Researcher: A phenylalanine sits on a helix in this site on the target, a bacterial YCII-related domain-containing protein.

The target sequence is MADSGPAGLRSAPVSYFAVFREAGPAWEDGKGAFSQPAVNEHAAYISALADEGVVVFAGPLAGSEQGRIRVLLIADAEDENTIHACLAEDPWQRTNRIVTTSVEPWHLFVGAERLAAVHDIRA

The starting 64-residue minibinder is SRYIGSVFYNIMANMSEGSAIPMFRMYLRDKMAEYEKGSEEYEEVRERLFEDFEEVLEEIRRRQ

Folding the sequences together gives this model.
Amino acid sequence: MADSGPAGLRSAPVSYFAVFREAGPAWEDGKGAFSQPAVNEHAAYISALADEGVVVFAGPLAGSEQGRIRVLLIADAEDENTIHACLAEDPWQRTNRIVTTSVEPWHLFVGAERLAAVHDIRA
Amino acid sequence: SRYIGSVFYNIMANMSEGSAIPMFRMYLRDKMAEYEKGSEEYEEVRERLFEDFEEVLEEIRRRQ
């Protein structure tokens, strides 16, 4: 219904944001991400945002395995303030274990068909 | 799944195999750092983590 006809054209377009995060002051140096305090609570929260459609992709950037984590997260939200509000409630952000360093509009010009394929997995 | 835990078991089981493997590799590295390399305990925990991940892979394959 919403994906057909003029109504789909007049709906607000899907807005993507590139979000970068990194280890904050409370990150425990010498421990990887899966050994940080509250990792289960953090993972459950990010998964919930993914289930809601706010988080489209998320994962650590390579090259920081022995140092502090850096994260790229692609979000689908109404605006930057919505993303900041959602991420502020991440158990790791609430405790300064991870910080959000930037939230920038991101225009997906190439690869949108792959994103549609992910959404269309398992009918 | 006992050693991976239900949160990460469910996360990985809902991935493709190609995504679950690198996540498990990082998880394994982090968890095994808690144990002394070469000890009996180290090898026992490692074996149990691999057993849990085999269950994850079976679940992924059943969904395909």

How do they meet?

Modeller: That residue is the target's Phe34, contacted by the binder's Phe8 from the first helix and Met23, Met26, Tyr27 and Asp30 from the second. The binder's first helix also reaches the target's Val39, Asn40 and Ala43. All structures and binding outcomes here are computational estimates, and none has been measured.

Researcher: What happens with valine 7 to lysine and isoleucine 11 to valine in the binder?

Modeller: The pair is expected to hurt badly. In the starting design, our reference, Val7 rests against the target's Asn40 and Ile11 against its Ala43. The mutant has no reliable placement, so either the added charge or the shorter side chain could be responsible.

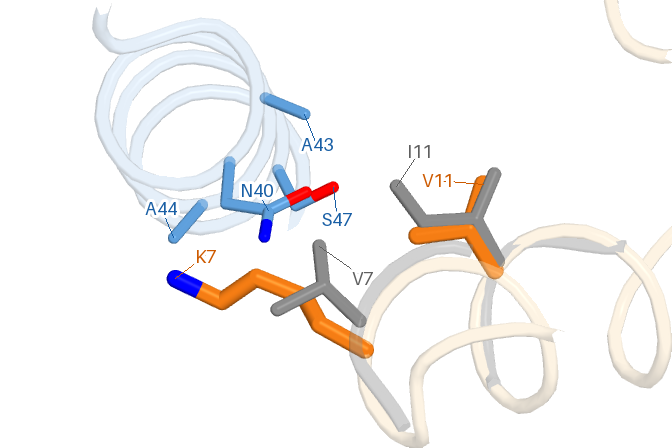
Valine 7 to lysine and isoleucine 11 to valine, overlaid on the earlier pose, with old side chains gray, new ones orange and target residues, including Asn40 and Ala43, blue. In every panel, a dashed line is a polar contact in that particular model; the text counts only contacts that most of the models share.

Researcher: And tyrosine 27 to aspartate with aspartate 30 to threonine?

Modeller: This mutant underperforms heavily in silico, and its pose is uncertain. Tyr27 lies against the target's Phe34, while Asp30 hydrogen-bonds to the backbone of target Ala33 and Phe34. Losing an aromatic neighbor or those bonds could each be costly.

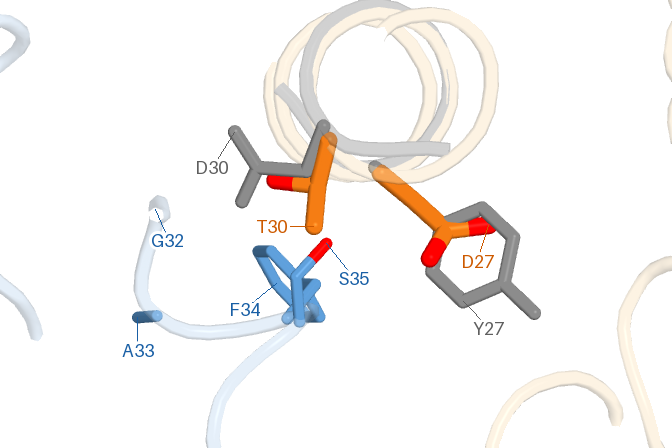
Tyrosine 27 to aspartate and aspartate 30 to threonine, overlaid on the earlier pose near target Ala33, Phe34 and Ser35.

Researcher: What about glycine 5 to serine?

Modeller: It is predicted to strengthen binding. Gly5, in the loop before the first helix, has no lasting target contact, whereas serine hydrogen-bonds to the target's Asn40. A small hydroxyl is a natural partner for an amide, which probably explains the gain. This becomes the reference.

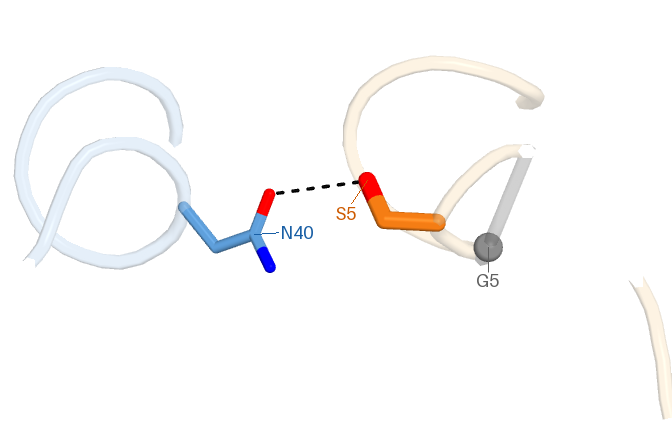
Glycine 5 to serine beside target Asn40.

Researcher: Serine 5 to asparagine, together with phenylalanine 8 to lysine?

Modeller: Predicted binding is far weaker, with no dependable pose. Ser5's bond to Asn40 is put at risk, and a charge replaces the ring touching the target's Phe34, Val39 and Ala43. Lysine seems a poor match for that nonpolar patch, though its effect is not isolated.

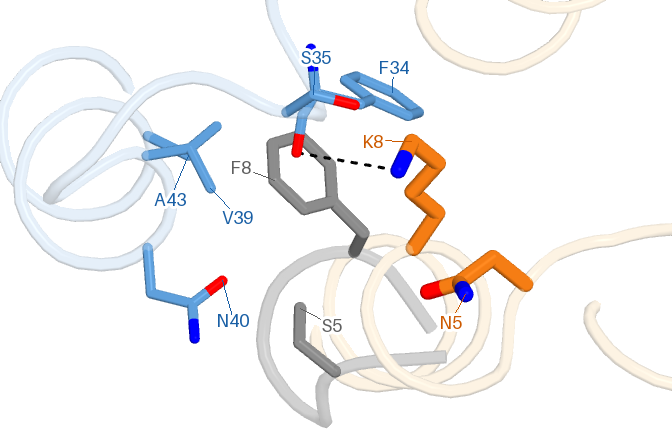
Serine 5 to asparagine and phenylalanine 8 to lysine, with target Phe34, Val39, Asn40 and Ala43.

Researcher: How do valine 7 to methionine, tyrosine 27 to phenylalanine and arginine 29 to glutamine fare?

Modeller: Together they are expected to hurt severely. The original residues touch the target's Asn40, Phe34 and Glu65, respectively. The substitutions lengthen one side chain, remove a hydroxyl and drop a positive charge near an acid, but without a trustworthy pose the cause stays open.

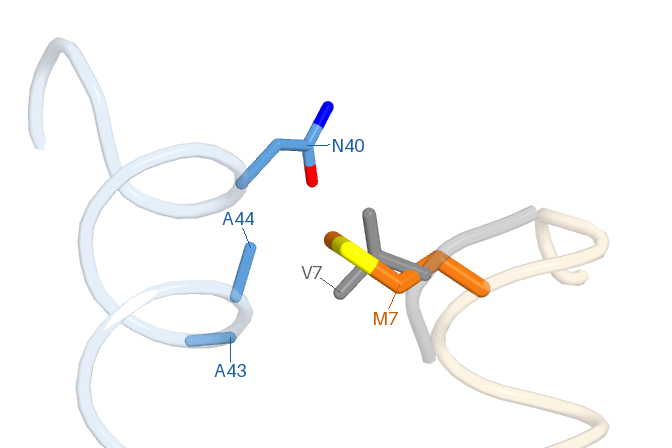
Valine 7 to methionine near target Asn40, Ala43 and Ala44.

Researcher: Take isoleucine 21 to glutamate, methionine 23 to tyrosine and methionine 26 to glutamine.

Modeller: That combination outperforms the reference in silico and replaces it. On the second helix, Tyr23 keeps methionine's contact with the target's Phe34, while Gln26 only grazes Phe34 and Pro60. Position 21 stays clear of the target, and the binder's Val7 gains target Ala44. Ring against ring may suit Phe34, but no single substitution can take the credit.

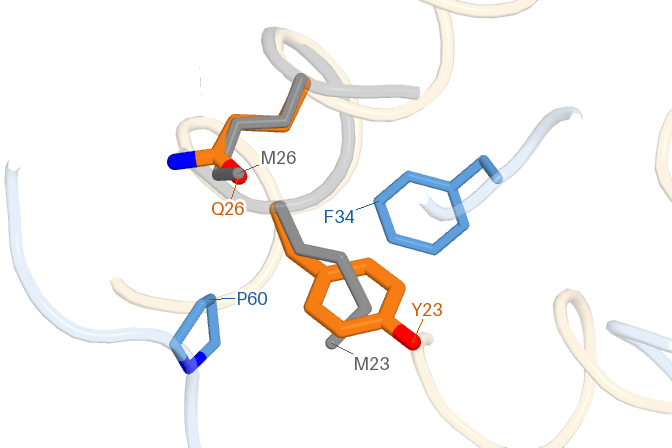
Methionine 23 to tyrosine and methionine 26 to glutamine, with target Phe34 and Pro60.

Researcher: And glutamine 26 to tryptophan?

Modeller: Predicted binding is about unchanged, so glutamine stays. Tryptophan turns a glancing touch into contact with the target's Phe34, Pro60, Ser64 and Glu65. Why that broader coverage brings no gain is unclear.

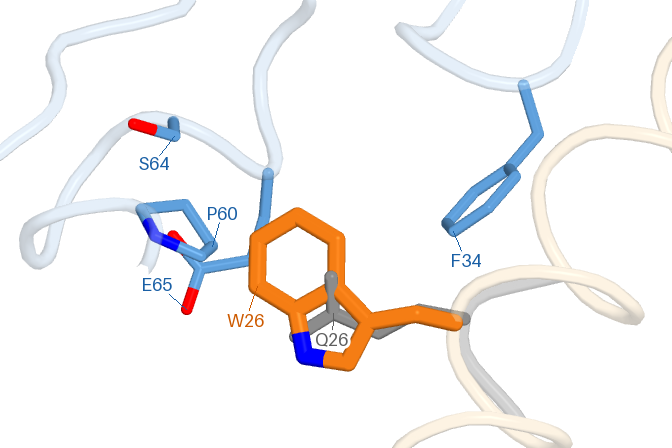
Glutamine 26 to tryptophan, with target Phe34, Pro60, Ser64 and Glu65.

Researcher: What of glutamine 26 to serine plus aspartate 30 to valine?

Modeller: The mutant is predicted to bind much more weakly and cannot be placed with confidence. Gln26 has little contact to lose, whereas valine's side chain cannot take over Asp30's hydrogen bonds to the target backbone. That makes position 30 the likelier cause.

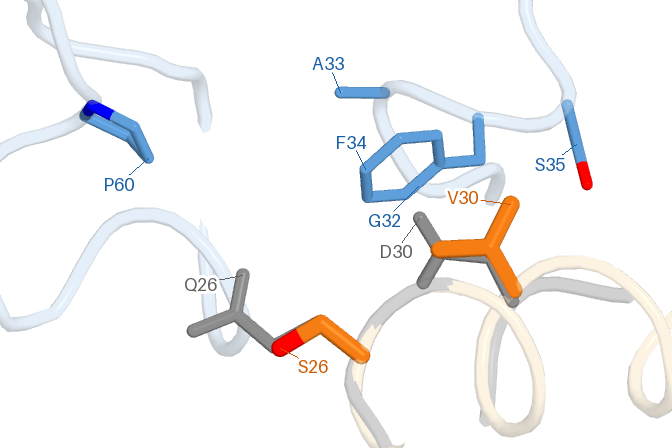
Glutamine 26 to serine and aspartate 30 to valine, overlaid on the earlier pose near target Ala33, Phe34 and Pro60.

Researcher: Phenylalanine 8 to tryptophan?

Modeller: This is predicted to weaken binding sharply. Phe8 reaches the target's Phe34, Val39, Asn40 and Ala43, but tryptophan keeps only Phe34. The binder shifts: its Met12 gains Phe34, while its Tyr23 leaves Phe34 for Pro60. The larger ring may not fit where phenylalanine does.

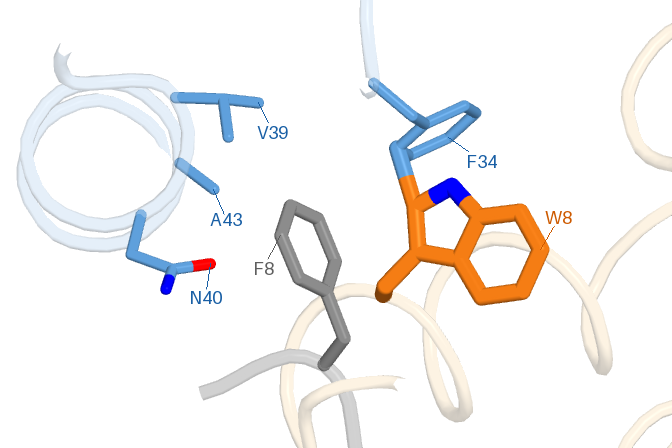
Phenylalanine 8 to tryptophan, with target Phe34, Val39, Asn40 and Ala43.

Researcher: How about phenylalanine 8 to leucine with phenylalanine 50 to glutamine?

Modeller: The pair is expected to help, and becomes the reference. Leu8 also keeps only the target's Phe34, and the pose shifts again, but now the binder's Ile11 and Met12 both meet that ring. Its Val7 trades Ala43 and Ala44 for Asn40. Leucine's smaller size may let the helix settle around Phe34, although position 50, on the third helix and away from the target, could contribute indirectly.

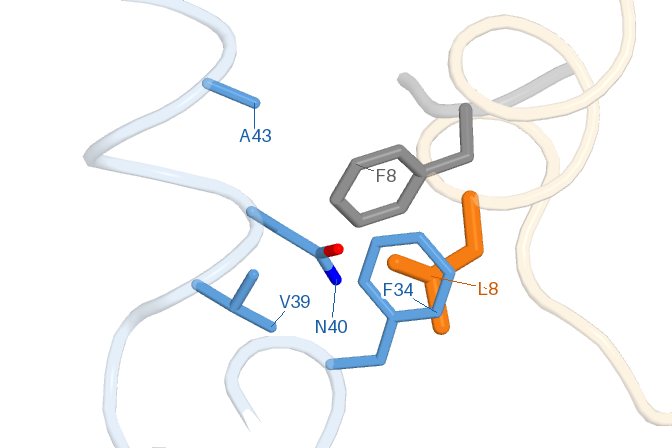
Phenylalanine 8 to leucine, with target Phe34, Val39, Asn40 and Ala43.

Researcher: And glutamine 26 to aspartate?

Modeller: It underperforms in silico. Gln26 now lies against the target's Gln66, while aspartate only brushes Gly32, Ser35, Glu65 and Gln66. The binder's Arg29 gains a hydrogen bond to the backbone of target Gly30, yet shorter reach and a negative charge near Glu65 plausibly outweigh it.

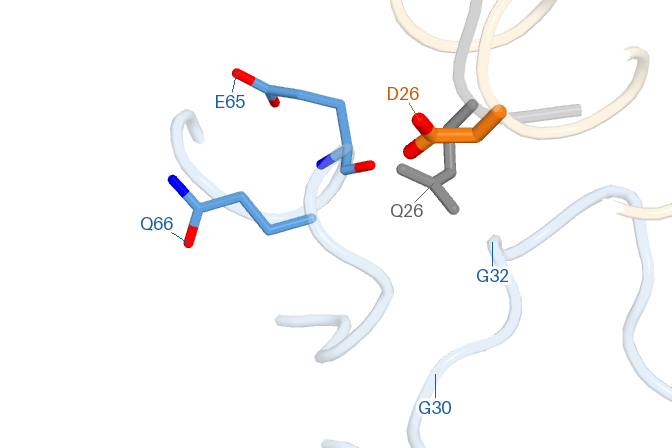
Glutamine 26 to aspartate, with target Gly30, Gly32, Glu65 and Gln66.

Researcher: What do tyrosine 23 to leucine and aspartate 30 to asparagine do?

Modeller: They are predicted to weaken binding greatly, leaving no credible pose. In this reference, Tyr23 spans the target's Phe34, Pro60, Ser64 and Glu65, and Asp30 hydrogen-bonds to Ser35 and the Gly32 backbone. Leucine has less reach and asparagine lacks the charge, so either could matter.

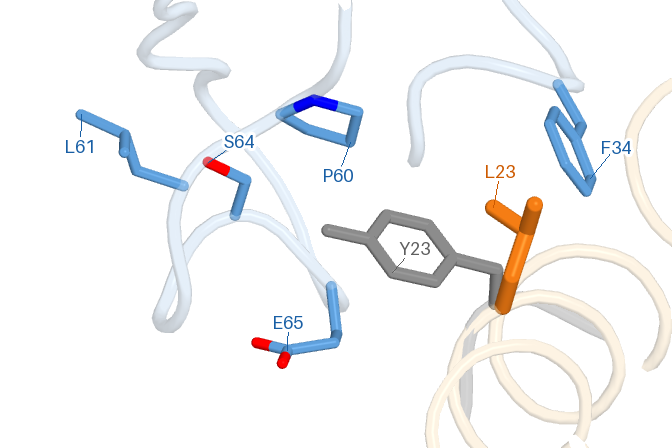
Tyrosine 23 to leucine, overlaid on the earlier pose near target Phe34, Pro60, Ser64 and Glu65.

Researcher: Consider leucine 8 to asparagine, tyrosine 23 to phenylalanine and aspartate 30 to tyrosine.

Modeller: A large loss of binding is predicted, and the placement is unreliable. The mutant makes a nonpolar neighbor of the target's Phe34 polar, removes Tyr23's hydroxyl and puts a bulky ring where Asp30 bonds to the target. Their effects cannot be separated.

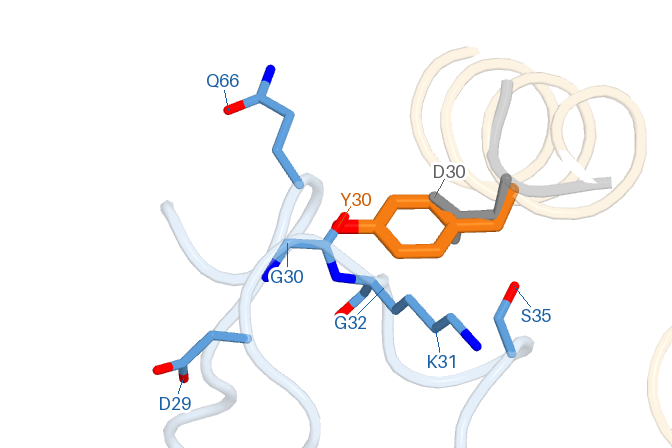
Aspartate 30 to tyrosine, overlaid on the earlier pose near target Lys31, Gly32 and Ser35.

Researcher: Serine 5 to leucine with tyrosine 23 to threonine?

Modeller: In silico it underperforms by a wide margin, with no settled pose. Leucine has no hydroxyl for the target's Asn40, and threonine is probably too short to bridge Phe34 and the loop carrying Ser64 and Glu65.

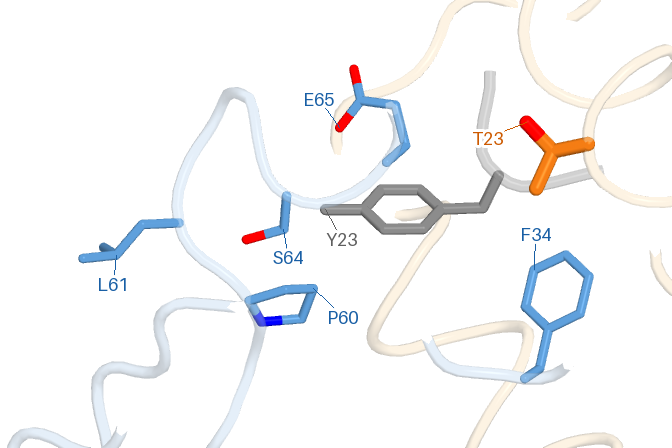
Tyrosine 23 to threonine, with target Phe34, Pro60, Ser64 and Glu65.

Researcher: What does glutamine 26 to tryptophan do in the current reference?

Modeller: It is expected to make little difference, and is not kept. Tryptophan exchanges the target's Gln66 for Phe34, Pro60, Ser64 and Glu65. The binder shifts, however, and its Ile11 and Met12 leave Phe34, with Ile11 moving to Ala43 and Ser47. Gains and losses may cancel.

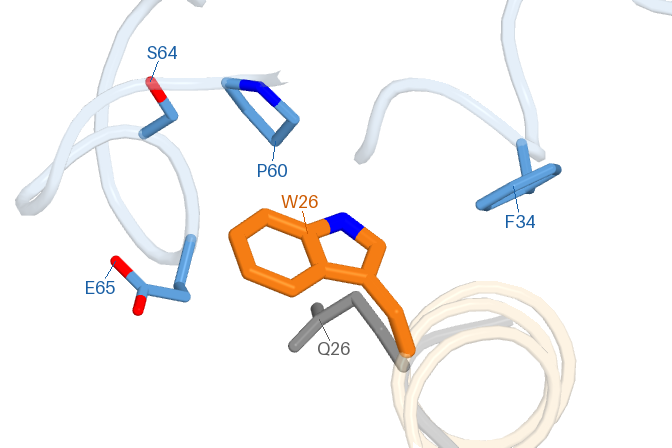
Glutamine 26 to tryptophan, with the old binder overlaid on the new pose near target Phe34, Pro60, Ser64 and Glu65.

Researcher: And valine 7 to proline with arginine 29 to lysine?

Modeller: This mutant is predicted to bind more tightly, making it the reference. Pro7 touches the target's Asn40 as valine does, and neither residue at 29 holds a steady contact. The contacts leave the gain unexplained, though proline near the start of a helix may stiffen it usefully.

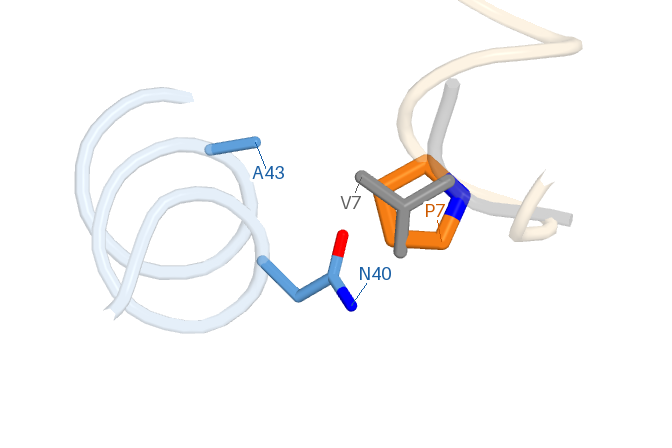
Valine 7 to proline beside target Asn40 and Ala43.

Researcher: What about leucine 8 to phenylalanine and tyrosine 23 to methionine?

Modeller: Restoring these starting residues is expected to hurt a great deal. Phe8 regains the target's Val39 and Ala43, but Met23 keeps only Phe34, losing Pro60, Ser64 and Glu65. As the pose shifts, the binder's Ile11 and Met12 also lose Phe34. Those losses seem to outweigh the recovered contacts.

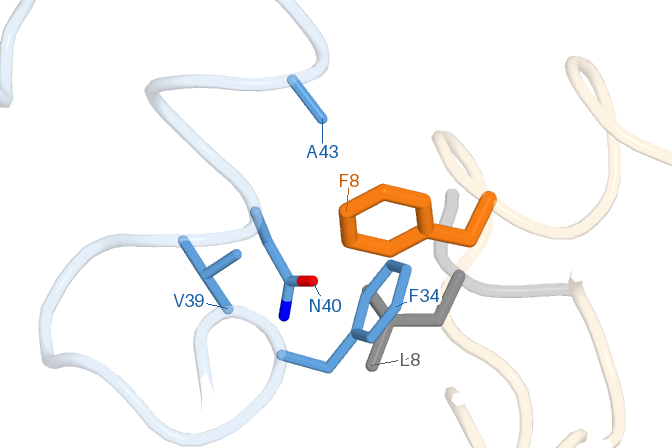
Leucine 8 to phenylalanine, with target Phe34, Val39, Asn40 and Ala43.

Researcher: Which design comes out best overall?

Modeller: The one carrying Ser5, Pro7, Leu8, Glu21, Tyr23, Gln26, Lys29 and Gln50. It is predicted to bind far more tightly than the start, with a confidently modelled interface.

Its sequence is SRYISSPLYNIMANMSEGSAEPYFRQYLKDKMAEYEKGSEEYEEVRERLQEDFEEVLEEIRRRQ

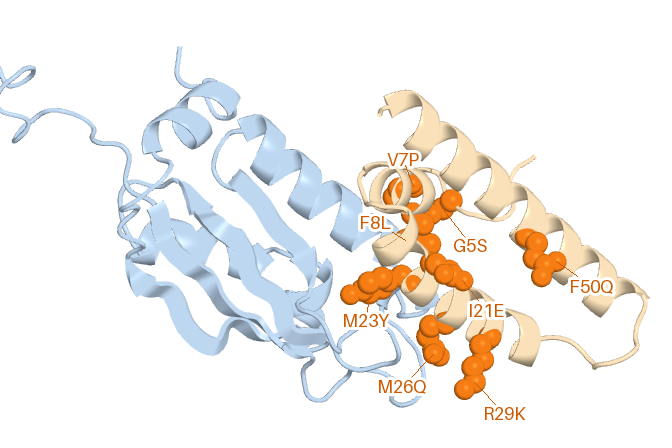
The final complex, with the target pale blue, the binder pale orange and side chains that differ from the start as orange spheres.

Researcher: So what does this target want from a binder?

Modeller: The predictions favor surrounding the target's Phe34 with nonpolar and aromatic side chains: the binder's Leu8, Ile11, Met12, Tyr23 and Tyr27. Tyr23 also extends to the target's Pro60, Ser64 and Glu65. Around that core, they favor a small hydroxyl at binder position 5 for target Asn40, a compact proline at 7, and aspartate at 30 for target Ser35 and the nearby backbone. Every mutant replacing Asp30 fares much worse in silico, though each carries other substitutions too.

Position 26 accepts neutral glutamine or tryptophan, with no predicted reward for the extra bulk. The clearest things to avoid are aspartate at 26 and tryptophan at 8. With less certainty, since they come in combinations, the predictions also disfavor polar or charged residues at 8 and giving up the tyrosine at 23.